The starting design was a 63-residue minibinder against a UvrD-like helicase C-terminal domain-containing protein from Chloroflexota.

Target sequence: MDGWQHGIRCVSVHLRNYWDWRRIVVKSGDMVKNDFFFFGVAEPEQAADMIVDIVVRRIPGKFNIPAGDIQVLSPMHRGTTGVRALNERLQSALNPLKYGAPEYRSGSRVFRPGDRVLQLRNNYDKDVFNGDVGRIEQIDLEEGEVRVDFEGNSVLYEFSDLDELTLAYAISVHKSQGSEYPVVVMPVLTQHYMMLQRNLLYTAITRAQKMVVLVGTRKALAMAVKNNKIAARWSALSQRLAHST

Starting binder: SISVVFPINGHEFEVPLEEVKEGIENPEEFKERFAKYFDDKEDKDDFFDNLFFIVEAEIKKDQ

The predicted pose of the binder on its target:
């Protein structure tokens, strides 16, 4: 839809937010090795809406990639585009509570059958480790138990053990280290400039196997790329580029 | 061979990765090849600084 002033789409907003680049492709022959998208959104609430829409509708519809293969990363725990707020929105959109289904609720912690969850610390007795991603199979409110599937490993948690788990629809960039995901979606907003360092952005981008989607402003991205220049001189990549001549 | 495809102002460019690597080492010469597609120097500089960062990240990911 080409959008104009009649309320179909605000063309001027899209043009300003996409003025330089919208898609960068790294490929070998005809095979796409990695695909990069940038969606320009200035306001945090609009960015959160866009992230949910990207995960739930845009990427699954356009590229036939299920939402379960899309990992949202955030530089912040709090705020409109923080991990907590994004998990609440994504849980609501992707796994609404069905009539009669059990729901565990303790303080702000809300778990439902079907939820994507992250193990927060090593538990050798359960054979699960920090960073393992699983899906809640069942919640038994009468027995006070939750069963989680970690890629075929079915693990039983008592309610007293649930502080080991958190929702994983969105996770912090730091929690993503050592993991890979088919698609990564991340906010890049000027309001977060203190946290948007070059190395954090680098960590997030390198978690993606196939596709990266950044949602925010060109200014925020440029600030992040330029931030922490002293540390960048020690970069192994910079040393390898110097040797390639 | 690996190439990088990027848009500038409605035009699509495909550049071999090795040429982009050379551009990282000599940025002003590389950027000047595309100057006519930008309205001002700051937009050009920001675009290529971001592109170079993305390419550097992709190179390190393969290592």
């Amino acid at each position: 839809m080409d959008g104009w002033q009649h309320g179909i789409r605000c063309v001027s907003v899209h043009l300003r937010n996409y003025w330089d680049w919208r898609r960068i492709v790294v490929k070998s022959g005809d095979m796409v090795k990695n695909d990069f998208f940038f969606f320009g959104v200035a306001e945090p609430e609009q960015a959160a809406d866009m992230i949910v829409d990207i995960v739930v509708r845009r990427i699954p519809g356009k590229f036939n990639i299920p939402a379960g293969d899309i990992q949202v990363l955030s530089p912040m725990h709090r705020g409109t585009t923080g991990v907590r707020a994004l998990n609440e929105r994504l849980q609501s959109a992707l796994n609404p509570l069905k009539y009669g289904a059990p729901e565990y609720r303790s303080g702000s912690r809300v778990f439902r059958p079907g939820d994507r969850v992250l193990q927060l610390r090593n538990n050798y007795d359960k054979d699960v480790f920090n960073g393992d991603v699983g899906r809640i199979e069942q919640i038994d409110l009468e027995e006070g138990e939750v069963r989680v599937d970690f890629e075929g490993n079915s693990v039983l948690y008592e309610f007293s053990d649930l502080d080991e788990l958190t929702l994983a629809y969105a996770i912090s960039v730091h929690k993503s280290q050592g993991s890979e995901y088919p698609v990564v979606v991340m906010p890049v907003l000027t309001q977060h400039y203190m946290m948007l360092q070059r190395n954090l952005l680098y960590t997030a981008i390198t978690r993606a196997q196939k596709m990266v989607v950044l949602v925010g402003t060109r200014k925020a991205l440029a600030m992040a790329v330029k931030n922490n220049k002293i540390a960048a001189r020690w970069s192994a990549l910079s040393q390898r580029l110097a040797h390639s001549t | 061979s690996i190439s990088v495809v990027f848009p500038i102002n409605g035009h699509e460019f495909e550049v071999p990765l090795e040429e982009v690597k050379e551009g990282i080492e000599n940025p002003e010469e590389f950027k000047e090849r595309f100057a006519k597609y930008f309205d001002d120097k700051e937009d050009k500089d920001d675009f290529f600084d971001n592109l170079f960062f993305i390419v550097e990240a992709e190179i390190k990911k393969d290592q």

The binder's first strand paired through its backbone with the target's Val25 and Lys27. Its third helix set Phe53 among the target's Arg198, Leu201, Tyr202, Ile205 and Val225, and formed salt bridges to Arg198, Arg218 and Lys226. All structures and binding effects here, however plausible, were computed rather than measured. Each round mutated the best binder so far, called the template.

## Round 1: position 50

With Asn50 mutated to Ala, predicted binding rose sharply. Both side chains, on the third helix, rested against the target's Leu221. Alanine probably suited this hydrophobic spot because it favors a helix and buries no polar group. This variant became the template.

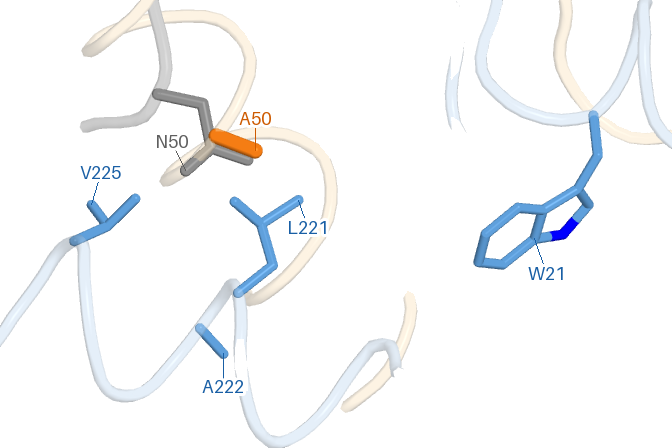
Asn50 to Ala near the target's Trp21, Leu221, Ala222 and Val225, with the old side chain gray, the new one orange and target residues blue. Only one of the repeated predictions is pictured each time, with dashes for its possible hydrogen bonds; the discussion ignores those that don't recur across predictions.

## Round 2: positions 33 and 58

Carrying Arg33 to Leu and Glu58 to Gln, the modelled complex appeared more stable than the template. On the second helix, Arg33 had grazed the target's Ile8, whereas leucine packed against its Trp4, a plausible hydrophobic pairing. Gln58 kept the glutamate's hydrogen bond to target Asn34 but left Val26. Their contributions could not be separated, and both were carried forward.

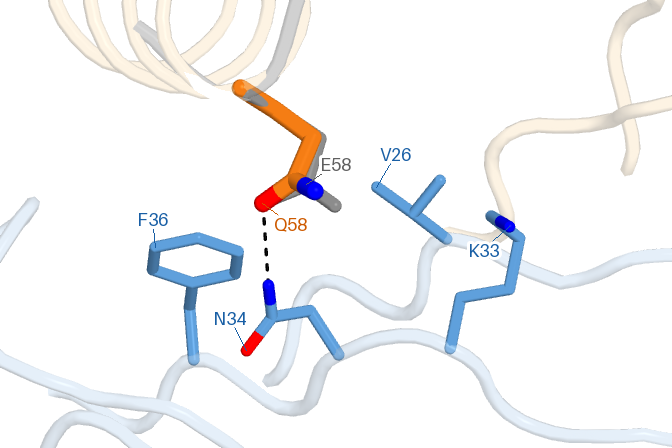
Glu58 to Gln beside the target's Val26, Lys33, Asn34 and Phe36.

## Round 3: positions 25, 36 and 52

Glu25 to Lys, Lys36 to Pro and Phe52 to Leu together worsened predicted affinity. None of these helical positions touched the target steadily, before or after. Despite some new packing elsewhere, the binder lost its links to the target's Ile205 and Arg198 and its hydrogen bond to Asn34. Proline may have disturbed the second helix. The template stood.

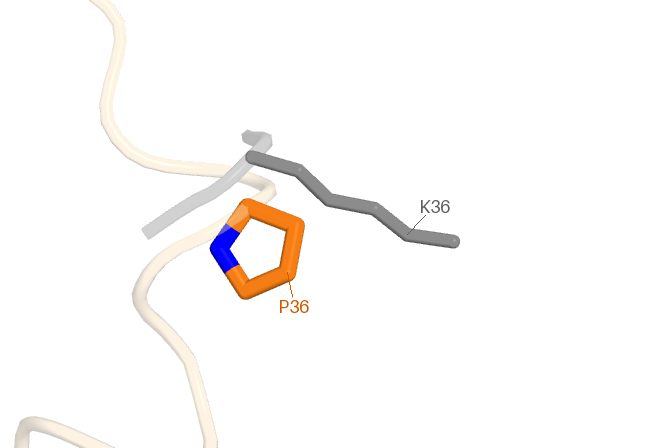
Lys36 to Pro, with no target residue close enough to be drawn.

## Round 4: positions 2, 7 and 13

Compared with the template, the binder carrying Ile2 to Asn, Pro7 to Tyr and Phe13 to Tyr showed a predicted loss of affinity. Asn2 traded packing on target Lys33 for a hydrogen bond to Ser28. Tyr7 left target Leu15 for His14 and Arg23, while Tyr13 stayed on target Cys10. Backbone pairing around the binder's second strand rearranged, perhaps unfavorably, and the mutations were dropped.

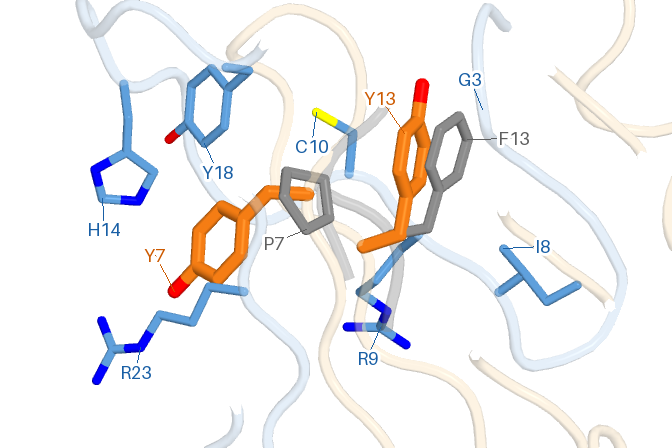
Pro7 to Tyr and Phe13 to Tyr near the target's Arg9, Cys10, His14 and Arg23.

## Round 5: positions 25, 48 and 57

For Glu25 to Lys, Phe48 to Leu and Ala57 to Thr, the computed verdict was favorable. Positions 25 and 48 remained without steady target contacts. Thr57 kept alanine's contact with target Tyr202 and also reached Ile205, so its branched side chain may have filled spare room, though it was never tried alone. The binder also gained packing on target Ile24 and a salt bridge to Arg22. All three mutations entered the template.

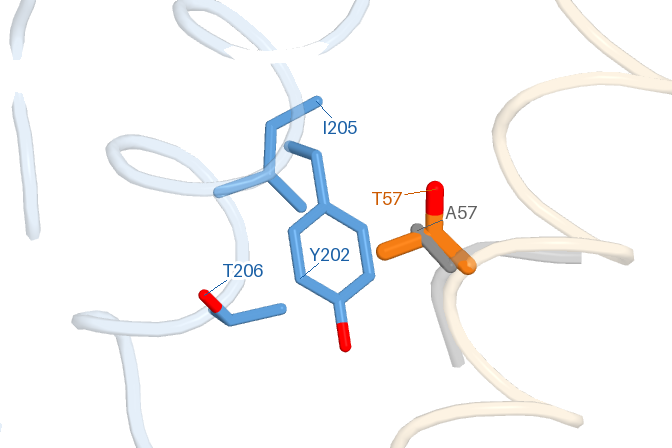
Ala57 to Thr beside the target's Tyr202, Ile205 and Thr206.

## Round 6: positions 2, 11 and 15

Given Ile2 to Glu, His11 to Thr and Val15 to Gly, predicted binding dropped steeply. Glu2 gained a salt bridge to target Lys33. On the second strand, however, Thr11 only brushed the target's Cys10 and Ser12, and Gly15 only brushed its Ile8, where the original residues had packed. Lost packing and glycine's flexibility probably outweighed the new charge pair. None was kept.

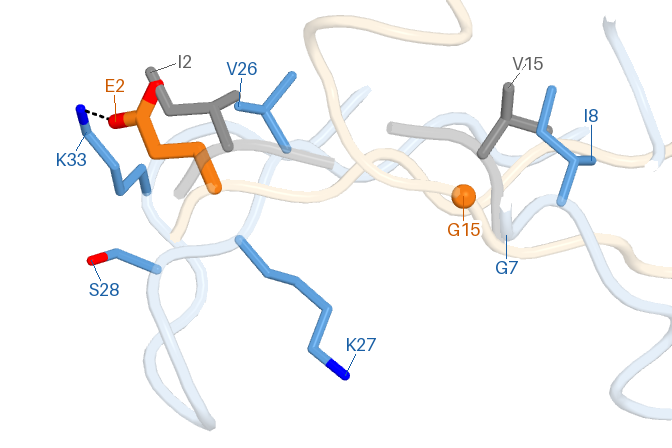
Ile2 to Glu and Val15 to Gly near the target's Gly7, Ile8, Ser28 and Lys33.

## Round 7: position 50

With Ala50 mutated to Asp, the predicted complex looked far less stable than the template. Alanine had sat lightly against target Leu221, but the aspartate variant could not be placed reliably. As with the original asparagine, a polar group seemed unwelcome here, and burying a charge would be costly. Alanine stayed.

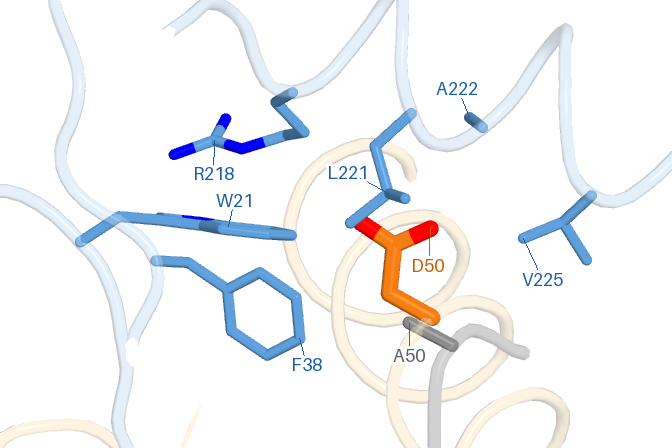
Ala50 to Asp, laid onto the template's pose, near the target's Trp21, Phe38, Leu221 and Val225.

## Round 8: positions 5 and 16

Val5 to Thr and Pro16 to Glu lowered the expected affinity. Thr5 preserved valine's backbone bond to target Val25 and its packing on Lys27. Glu16 gained a backbone bond to target Gly7 but lost proline's contact with Ile8. Giving up nonpolar surface on the strands may have been the cost, and the template was retained.

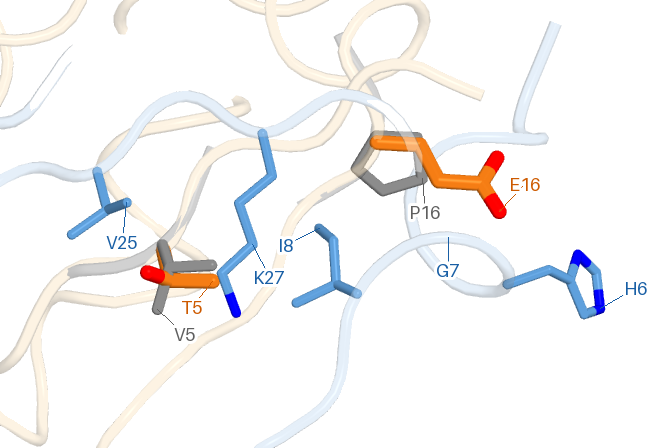
Val5 to Thr and Pro16 to Glu near the target's Gly7, Ile8, Val25 and Lys27.

## Round 9: positions 6, 13 and 49

Relative to the template, Phe6 to Val, Phe13 to Tyr and Asp49 to Asn brought a large predicted loss of affinity. Positions 6 and 49 only skimmed the target in either form, and Tyr13 added target Ile8 to its contact with Cys10. The binder shifted, and its third helix lost contacts with target Arg22. The local contacts did not explain this, and the variant was set aside.

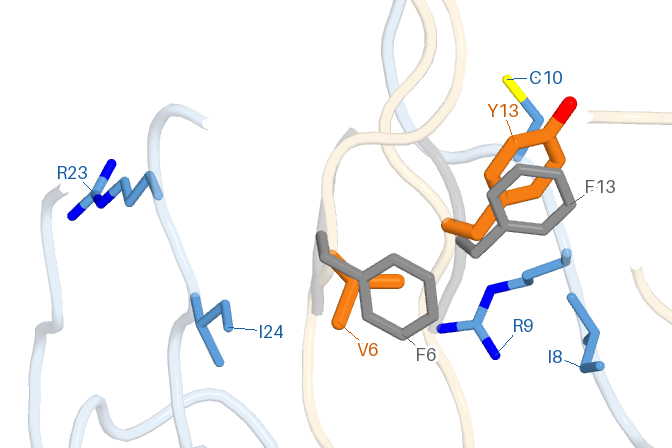
Phe13 to Tyr and Phe6 to Val near the target's Ile8, Cys10, Arg23 and Ile24.

## Round 10: position 38

Phe38 to Tyr was predicted to be much worse. This binder loop residue went from grazing target Arg22 to having no lasting contact, and the binder's Lys60 left target Tyr202. Such small changes did not account for the result, although the hydroxyl may have upset the binder's own packing. Phenylalanine was kept.

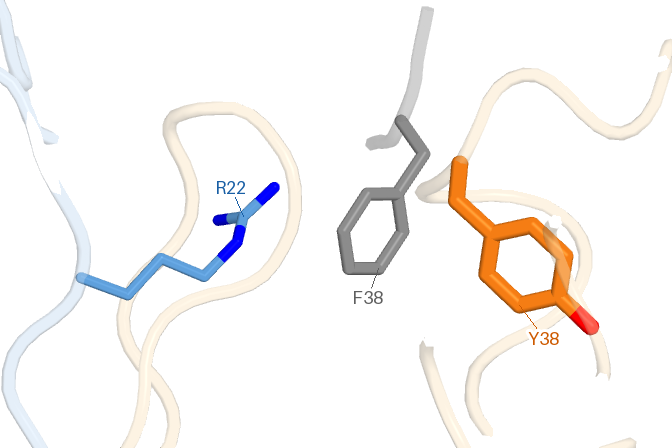
Phe38 to Tyr near the target's Arg22.

## Round 11: position 47

Predicted binding fell when Phe47 was mutated to Tyr. On the third helix, phenylalanine had covered the target's Arg22 and Ile24, while tyrosine held only Arg22. Salt bridges to target Arg22 and Arg198 disappeared, though one to Lys226 formed. The hydroxyl perhaps pushed the ring off its nonpolar seat. The template was unchanged.

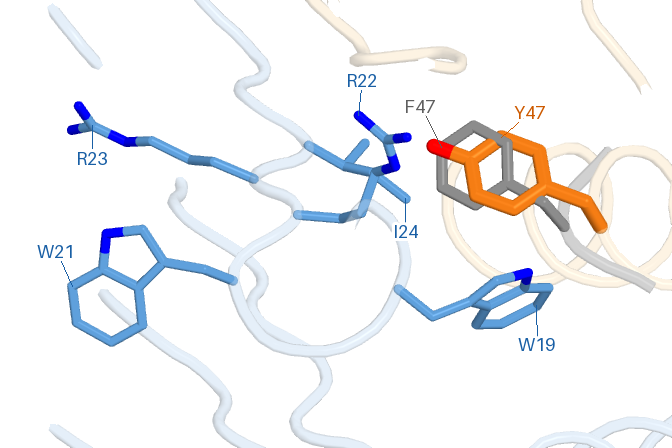
Phe47 to Tyr beside the target's Trp21, Arg22 and Ile24.

## Round 12: position 7

Carrying Pro7 to Ala, the modelled complex appeared much less stable than the template. Alanine, unlike proline, has a backbone NH, and it hydrogen-bonded to target Arg23. However, it lost target Leu15, the binder moved, and backbone bonds to target Val11 and Val13 broke. Proline probably held the strands in register, consistent with the rearrangement in the Tyr7 variant, and it stayed.

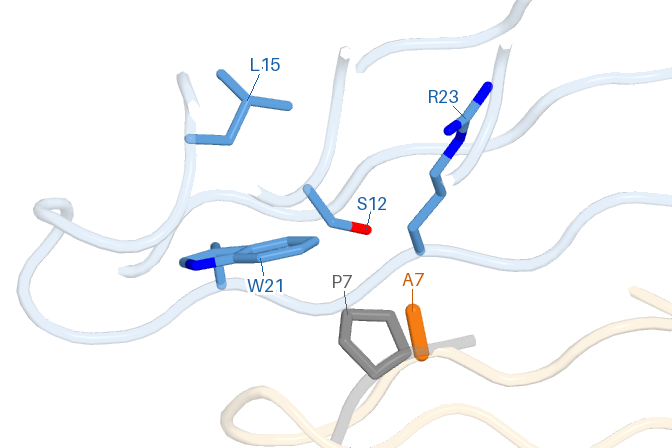
Pro7 to Ala near the target's Ser12, Leu15, Trp21 and Arg23.

## Round 13: positions 2 and 53

Ile2 to Ser and Phe53 to Gly greatly worsened computed affinity. Ile2 had leaned on target Lys33 and Phe53 had filled the patch around target Tyr202, but the variant had no dependable binding position. Replacing that ring with a helix-weakening glycine was the likelier cause. Both mutations were discarded.

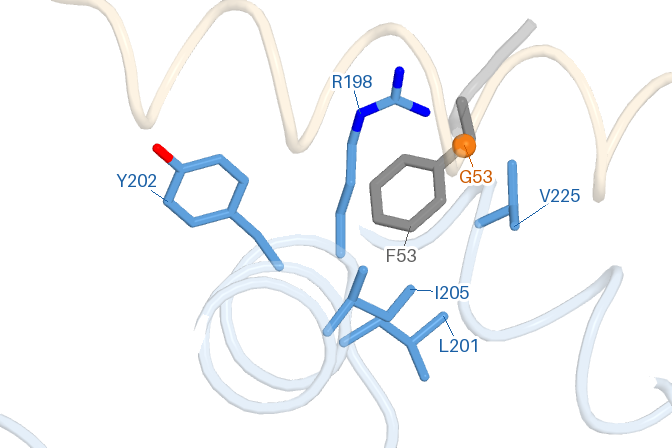
Phe53 to Gly, laid onto the template's pose, near the target's Arg198, Leu201, Tyr202, Ile205 and Val225.

## Round 14: positions 6, 43 and 53

Against the template, the binder with Phe6 to Met, Asp43 to Glu and Phe53 to Tyr lost predicted affinity. Met6 stayed marginal. Glu43 kept the salt bridge to target Arg22 but lost the one to Arg218. Tyr53 retained phenylalanine's packing and added hydrogen bonds to the backbone of target Arg198 and Tyr202, which may not have repaid burying a hydroxyl. The template remained.

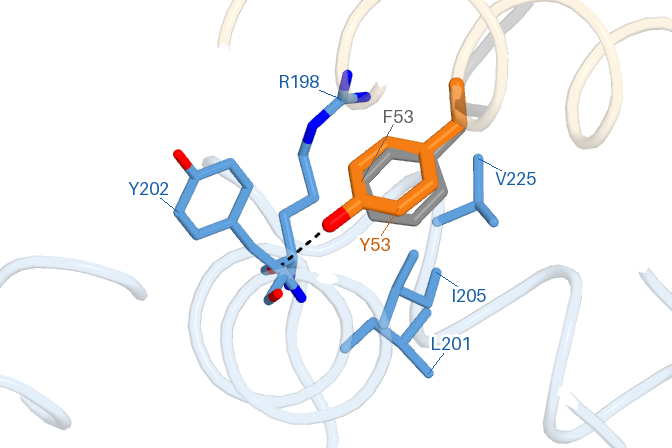
Phe53 to Tyr among the target's Arg198, Leu201, Tyr202, Ile205 and Val225.

## Round 15: positions 4 and 54

For Val4 to Ala and Ile54 to Thr, the prediction was strongly unfavorable. Val4 had lightly touched the target's Ile24 and Val25, and Ile54 had packed against its Ile24 and Phe36. The variant's placement was too uncertain to read contacts from, but both mutations plausibly thinned a hydrophobic cluster. Neither was adopted.

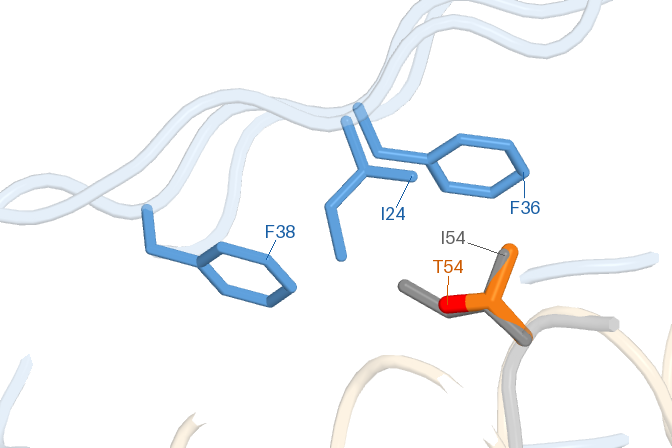
Ile54 to Thr, laid onto the template's pose, near the target's Ile24, Phe36 and Phe38.

## Round 16: positions 14 and 58

Given Glu14 to Ile and Gln58 to Lys, predicted binding dropped sharply. Ile14 kept the backbone bond to target Arg9 and added packing there. Lys58 lost the hydrogen bond to target Asn34 that both glutamate and glutamine had made, and drifted toward target Lys210, where like charges may have repelled. The binder shifted, and the variant was not retained.

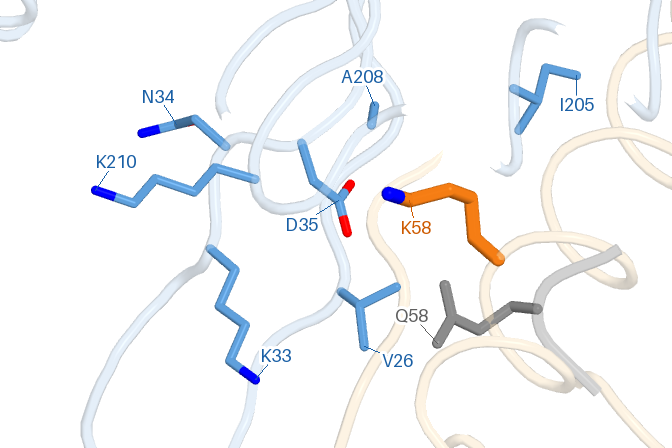
Gln58 to Lys near the target's Asn34, Asp35, Ile205 and Lys210.

## What the predictions favored

The best design came from round 5 and was predicted to bind far better than the start, with a confidently modelled interface. It carried Glu25 to Lys, Arg33 to Leu, Phe48 to Leu, Asn50 to Ala, Ala57 to Thr and Glu58 to Gln.

Final binder: SISVVFPINGHEFEVPLEEVKEGIKNPEEFKELFAKYFDDKEDKDDFLDALFFIVETQIKKDQ

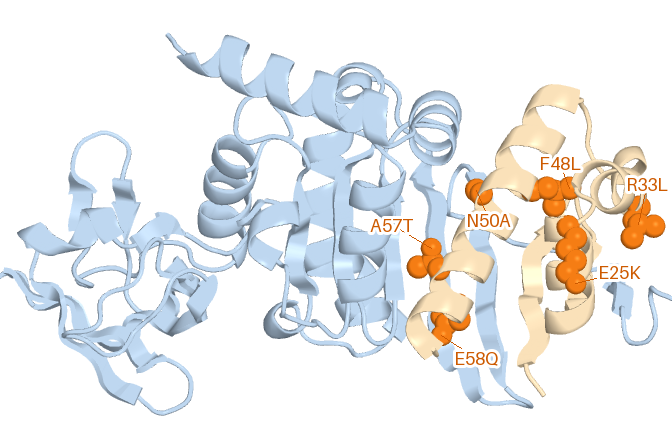
The final complex, with the target pale blue, the binder pale orange and side chains that differ from the start as orange spheres.

The predictions favored a binder that paired its strands with the target's Arg9 to Val13 and Val25 to Lys27 segments, keeping Pro7 and nonpolar side chains at 15 and 16. On the third helix, they favored Phe53 in the target's Tyr202 patch, Phe47 and Ile54 over its Ile24, and small, nonpolar Ala50 by its Leu221. Around that core, the best design used Thr57 against target Ile205, Gln58 to hydrogen-bond with Asn34, and acidic Asp43 and Glu56 to meet the target's arginines.

Single mutations argued against polar residues at binder position 50, tyrosine at 38 or 47, and alanine at 7. Combined mutations suggested, less firmly, avoiding glycine at 15 or 53, threonine at 54 and lysine at 58. New hydrogen bonds or salt bridges generally did not make up for lost packing in these models.